The target, a PilZ domain-containing protein from a Gammaproteobacteria bacterium: MFWKKSKTIEVDLPKRYDDHRDAFRIAPDKNRPVLLSLLGNTFHALNISGTGVCIRSHNFNVGQTINGTISLPSEDKIFTVTLTIITKQKDLCRCAFSKIHPEAQDLLHHYILELQKRHIVLNRRN

The starting nanobody, numbered sequentially rather than by an antibody scheme: EVQLVESGGGLVQAGGSLRLSCVASGIIVSKKTLAWYRQPPGNERDWVATIGGDVLLYADSVKGRFTVSRDNAKNTLYLQMNSLEPEDTATYYCWDQKSDIWGQGTLVTVSS

The site had two parts. Target strands presented Leu35, Ser37, Thr42 and Ser71, while neighbouring loops offered Arg32, a polar stretch from Ser74 to Asp76, and Ile78. The binder met the strands mainly with CDR2 and framework Trp47, and the loops mainly with CDR1 and CDR3. All structures and binding changes here were computed, not measured.

The first step put glutamine in place of Tyr58, which grazed target Thr42, and glutamate in place of Asp100, which formed a salt bridge with target Arg32. The pair seemed to enhance predicted affinity. Gln58 hydrogen-bonded to Thr42 through its own backbone, and Glu100 kept the bridge while adding a hydrogen bond to target Ser74. Either could have helped, and both were carried forward.

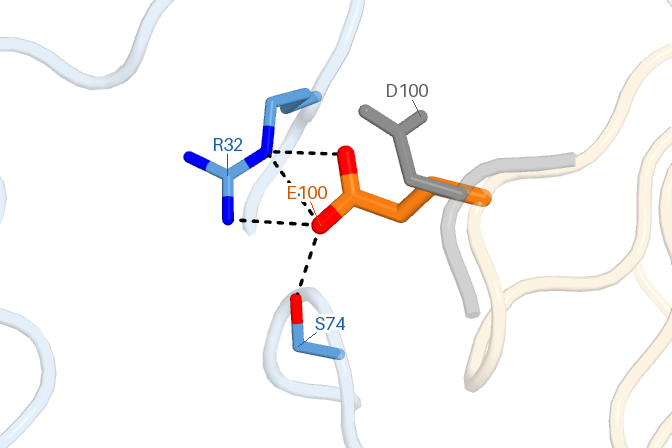
Glutamate in place of Asp100 by target Arg32 and Ser74, with the old side chain gray, the new orange and target residues blue. In every panel, a dashed line is a polar contact in that particular model; the description keeps to bonds found in a majority of the models.

Next came arginine in place of Gln97, which packed against target Pro73 and hydrogen-bonded to Ser71 and the backbone of Leu72 and Glu75. This variant showed a large loss in predicted affinity and had no reliable pose. Arginine was probably too long for this niche, and its side chain cannot accept hydrogen bonds as an amide can.

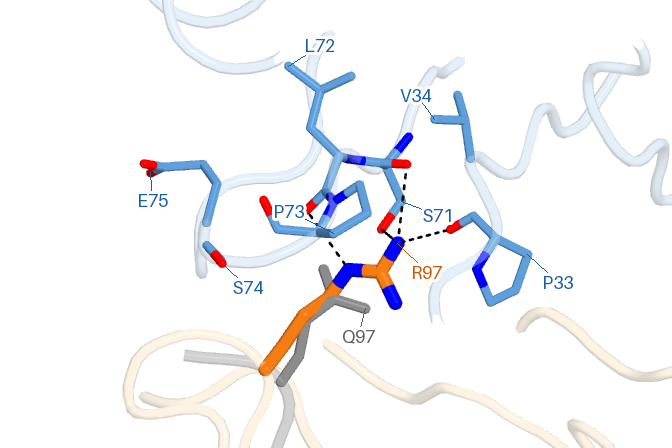
Arginine in place of Gln97, with target Pro33, Val34 and Ser71 through Glu75.

Asparagine in place of Thr33, which hydrogen-bonded to target Asp76, came with leucine in place of Val55, which lay against target Ile78. Predicted binding was far worse than the parent's. The complex could not be modelled with confidence, leaving the responsible mutation unknown.

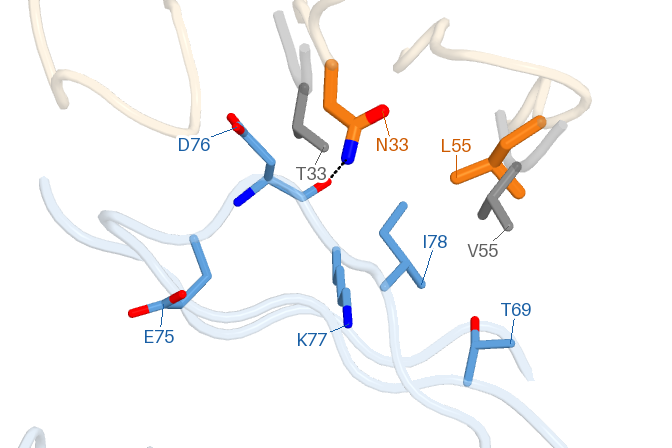
Asparagine and leucine in place of Thr33 and Val55, with target Thr69 and Glu75 through Ile78.

Valine in place of Thr33 then removed the hydroxyl from that Asp76 contact while keeping the shape. In the prediction, it performed like the parent. The hydrogen bonds disappeared, but valine packed against target Asp76, Lys77 and Ile78, suggesting that a compact fit could compensate. Threonine stayed.

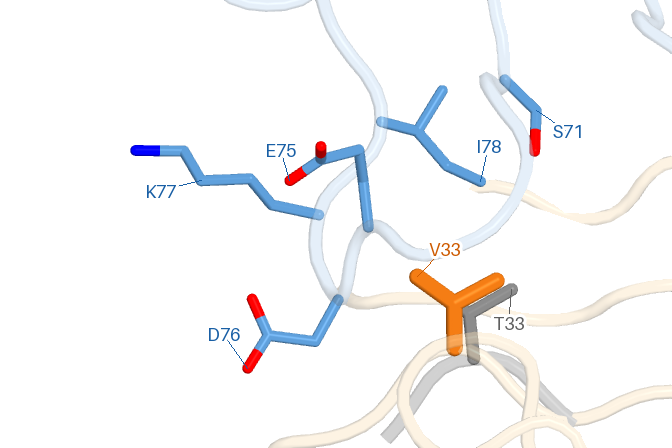
Valine in place of Thr33, with target Ser71 and Glu75 through Ile78.

Histidine in place of Thr33, again beside target Asp76, was paired with isoleucine in place of Lys98, which formed a salt bridge with target Glu75. This binder was expected to bind much less strongly. No dependable pose emerged; either crowding by the ring or the loss of a positive charge beside an acidic loop might explain it.

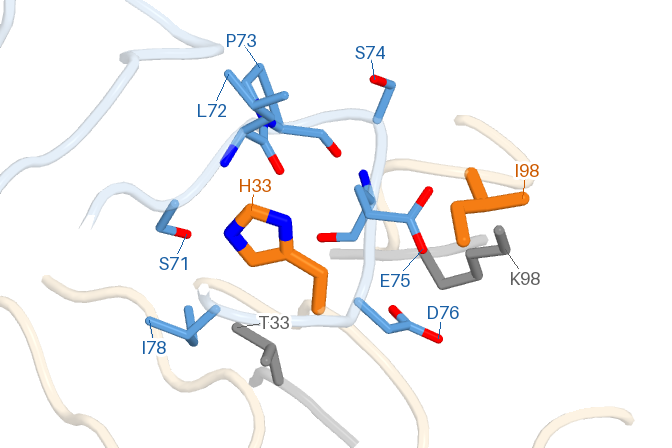
Histidine and isoleucine in place of Thr33 and Lys98, with target Ser71 through Asp76 and Ile78.

The following step put methionine in place of Trp95, which by now had no stable target contact, and aspartate in place of Glu100, the partner of target Arg32 and Ser74. Introducing them raised predicted binding. Asp100 kept both polar interactions, Met95 made no lasting contact, and binder Tyr37 gained packing against target Pro33. These contacts did little to explain the gain, but the variant became the parent.

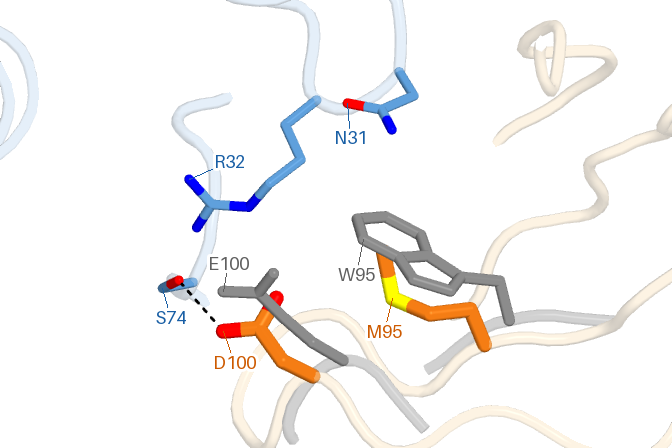
Aspartate and methionine in place of Glu100 and Trp95, with target Asn31, Arg32 and Ser74.

Isoleucine in place of Thr33, at the Asp76 contact, came with threonine in place of Leu57, which rested on target Leu35, Ser37 and Thr42. Together they appeared to diminish predicted affinity sharply, and the pose was uncertain. Threonine would offer the strands less nonpolar surface, though the extra bulk at 33 might also have mattered.

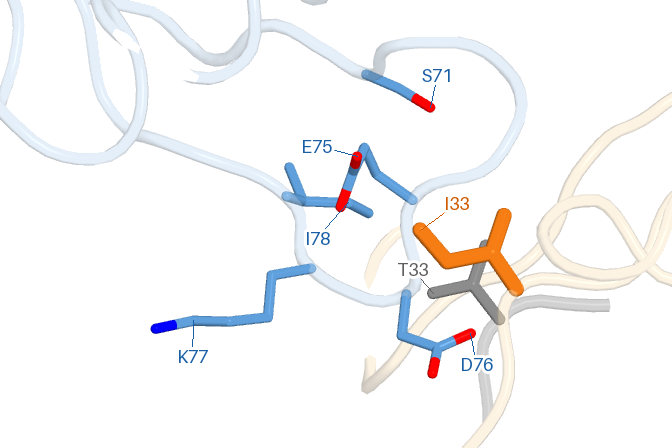
Isoleucine in place of Thr33, with target Ser71 and Glu75 through Ile78.

Arginine in place of Lys32, which formed a salt bridge with target Asp76, was tried with valine in place of Leu57 on the strands. The computed result was a large loss in affinity, with no trustworthy pose. Since arginine preserved the charge, the shorter valine was the likelier, though unproven, cause.

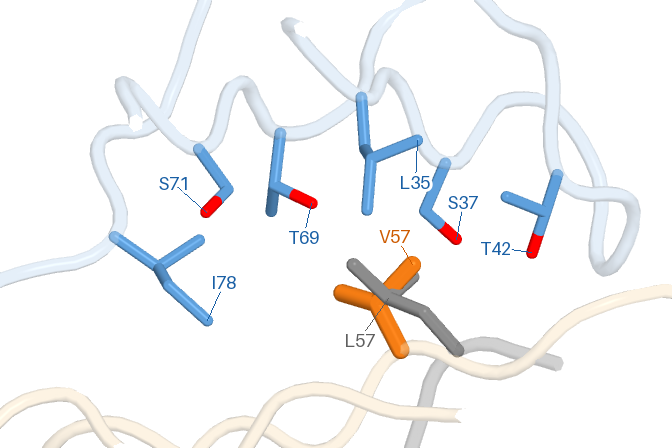
Valine in place of Leu57, with target Leu35, Ser37, Thr42, Thr69, Ser71 and Ile78.

Isoleucine in place of Leu57 changed only the branching of the side chain lying on target Leu35, Ser37 and Thr42. Modelled binding was much worse than the parent's. Isoleucine reached target Ile78 but lost Leu35, and binder Lys63 and Asp100 lost hydrogen bonds to target Asn41 and Ser74. Hydrophobicity alone was apparently insufficient; branching next to the backbone seemed to fit poorly.

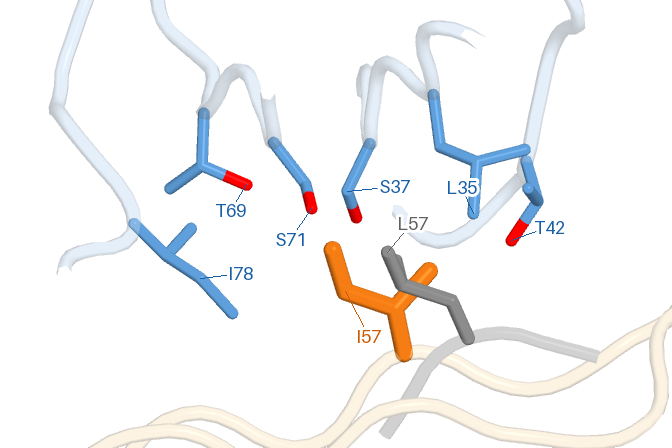
Isoleucine in place of Leu57, with target Leu35, Ser37, Thr42, Thr69, Ser71 and Ile78.

Another step combined valine in place of Leu57, on the strands, with leucine in place of Lys98, the partner of target Glu75. The binder was predicted to underperform the parent badly and could not be placed reliably. Reduced packing and a missing salt bridge were both plausible reasons.

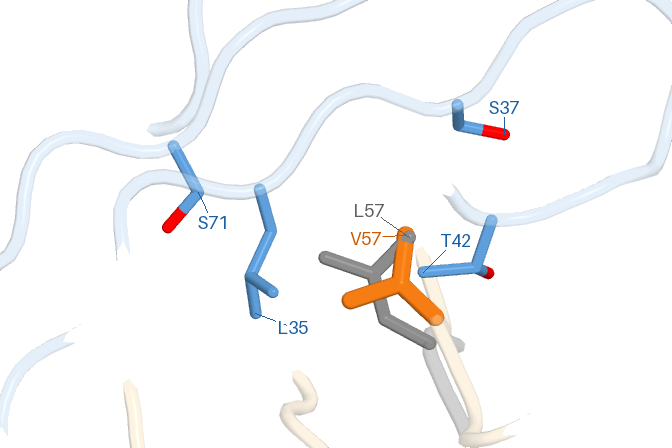
Valine in place of Leu57, with target Leu35, Ser37, Thr42 and Ser71.

Phenylalanine in place of Leu57 brought an aromatic ring to the contact with target Leu35, Ser37 and Thr42. This binder was expected to bind much more strongly. The ring kept those partners and added Leu36, Ser71 and Ile78, probably because a broad, flat side chain covered the strand face better than leucine or the beta-branched residues. It became the parent.

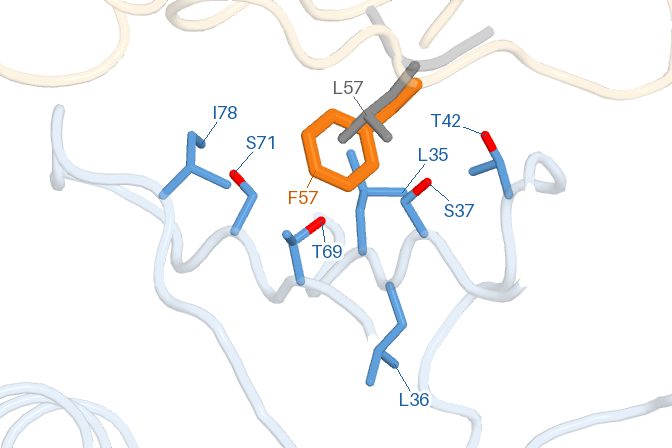
Phenylalanine in place of Leu57, with target Leu35 through Ser37, Thr42, Thr69, Ser71 and Ile78.

Alanine in place of Thr50, which brushed target Leu35, came with arginine in place of Gly52, which just reached target Ile78. Introducing them greatly lowered predicted binding. Ala50 remained marginal, while Arg52 packed against Asp76 and Ile78 and hydrogen-bonded to the Asp76 backbone. Binder Thr33 lost its hold on Asp76, so the arginine may have displaced an existing contact in making its own.

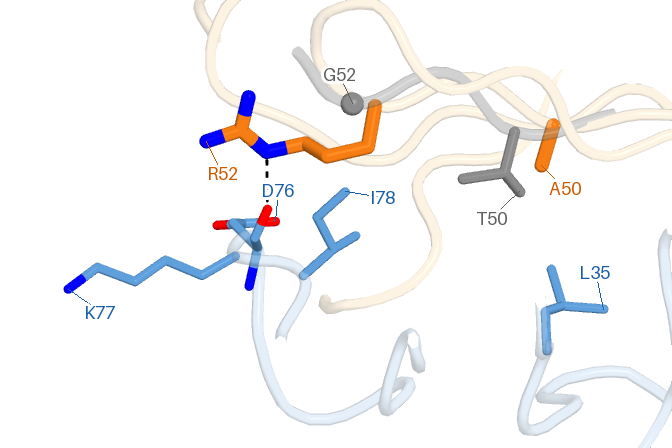
Arginine and alanine in place of Gly52 and Thr50, with target Leu35 and Asp76 through Ile78.

Asparagine then went in place of both Lys32, the salt-bridge partner of target Asp76, and Gln97, which bonded to target Ser71 and the loop backbone. The pair seemed to leave predicted affinity intact. Asn32 hydrogen-bonded to Asp76, and Asn97 kept the backbone bonds to Leu72 and Glu75 while trading Ser71 for target Arg32. Short amides could apparently serve at both positions, but the parent was retained.

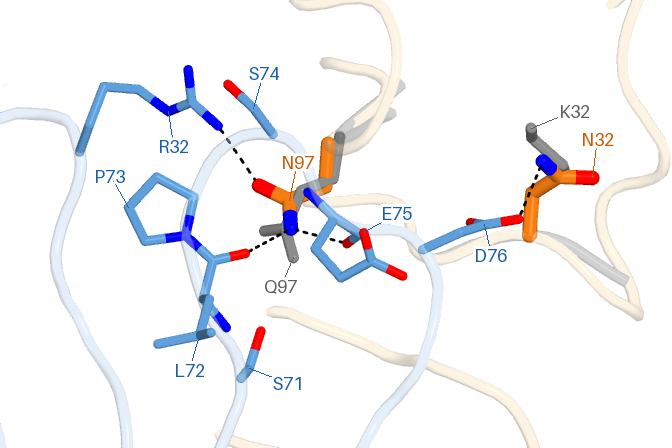
Asparagine in place of Gln97 and Lys32, with target Arg32 and Ser71 through Asp76.

Arginine in place of Thr33, which held target Asp76, was combined with isoleucine in place of Asp96, whose negative charge sat near that same aspartate. The variant showed a large computed loss in affinity. Ile96 made no stable contact, while Arg33 bonded to target Ser71 and the backbone of Pro33, Ser71 and Leu72. Binder Gln97 lost its bond to Ser71, hinting that arginine had intruded on its niche and outweighed any relief of repulsion.

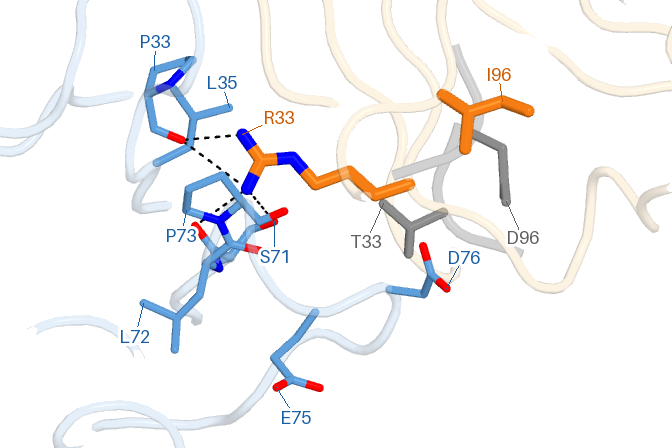
Arginine and isoleucine in place of Thr33 and Asp96, with target Pro33, Leu35, Ser71 through Pro73, Glu75 and Asp76.

Tyrosine in place of Phe57 added a hydroxyl to the ring covering the target strands and Ile78. Predicted binding was on par with the parent's. The packing survived and a hydrogen bond to target Thr69 appeared, perhaps only repaying the cost of desolvating the hydroxyl. Phenylalanine stayed.

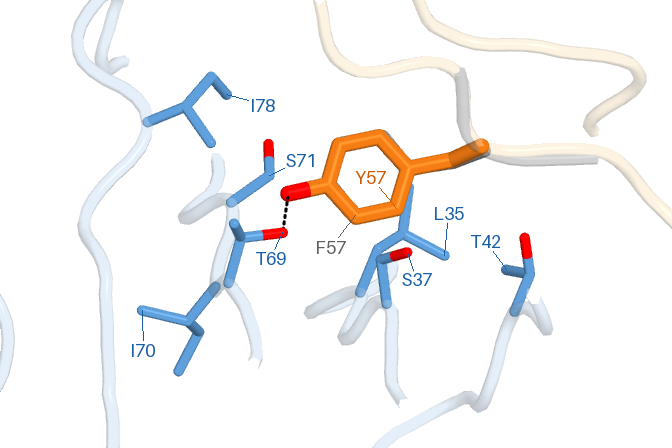
Tyrosine in place of Phe57, with target Leu35, Ser37, Thr42, Thr69 through Ser71 and Ile78.

Leucine in place of Phe57, on the strand face, came with glutamine in place of Met95, which skimmed target Arg32. The binder fell far short of the parent in the prediction. Leucine lost target Leu36, Ser71 and Ile78, and Gln95 only grazed target Asn31. Given the earlier isolated comparison of leucine and phenylalanine, removing the ring probably explained much of this.

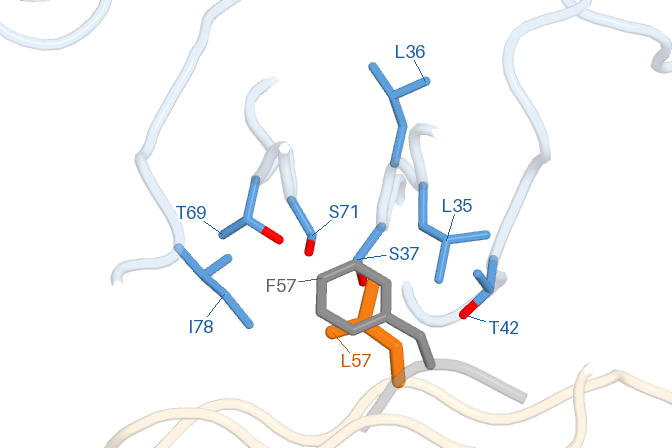
Leucine in place of Phe57, with target Leu35 through Ser37, Thr42, Thr69, Ser71 and Ile78.

The best design therefore carried Phe57, Gln58 and Met95, with Asp100 restored. It had a confidently modelled interface and was predicted to bind far better than the start.

Its sequence: EVQLVESGGGLVQAGGSLRLSCVASGIIVSKKTLAWYRQPPGNERDWVATIGGDVLFQADSVKGRFTVSRDNAKNTLYLQMNSLEPEDTATYYCMDQKSDIWGQGTLVTVSS

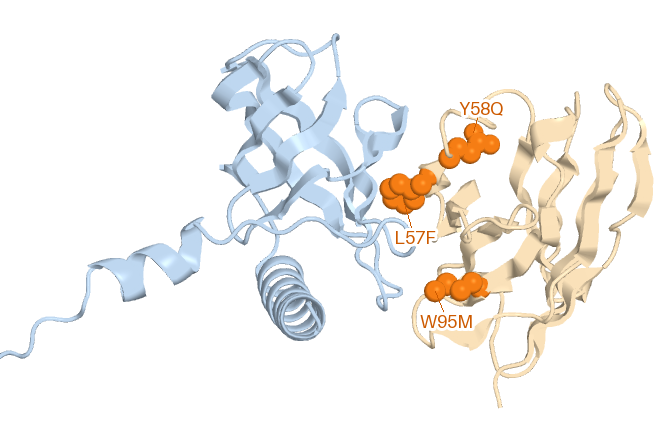
The whole final complex, target pale blue and binder pale orange, with side chains that differ from the start as orange spheres.

Above all, the predictions favored an aromatic ring, phenylalanine or tyrosine, at binder position 57, spanning the target strands and Ile78. Along the target's Ser71 to Asp76 stretch, they favored compact threonine or valine at binder 33, an amide at 97, and lysine or asparagine at 32. The best design also kept Lys98 against target Glu75, an acid at 100 against target Arg32, and framework Tyr37, Trp47 and Lys63 in contact, although these were never tested alone.

The clearest things to avoid were isoleucine at binder 57 and arginine at 97. Valine or threonine at 57, larger residues at 33, arginine at 52 and nonpolar residues at 98 also looked unfavorable, though only in paired mutations. New hydrogen bonds seemed to count for less than covering the strands without disturbing the loop contacts.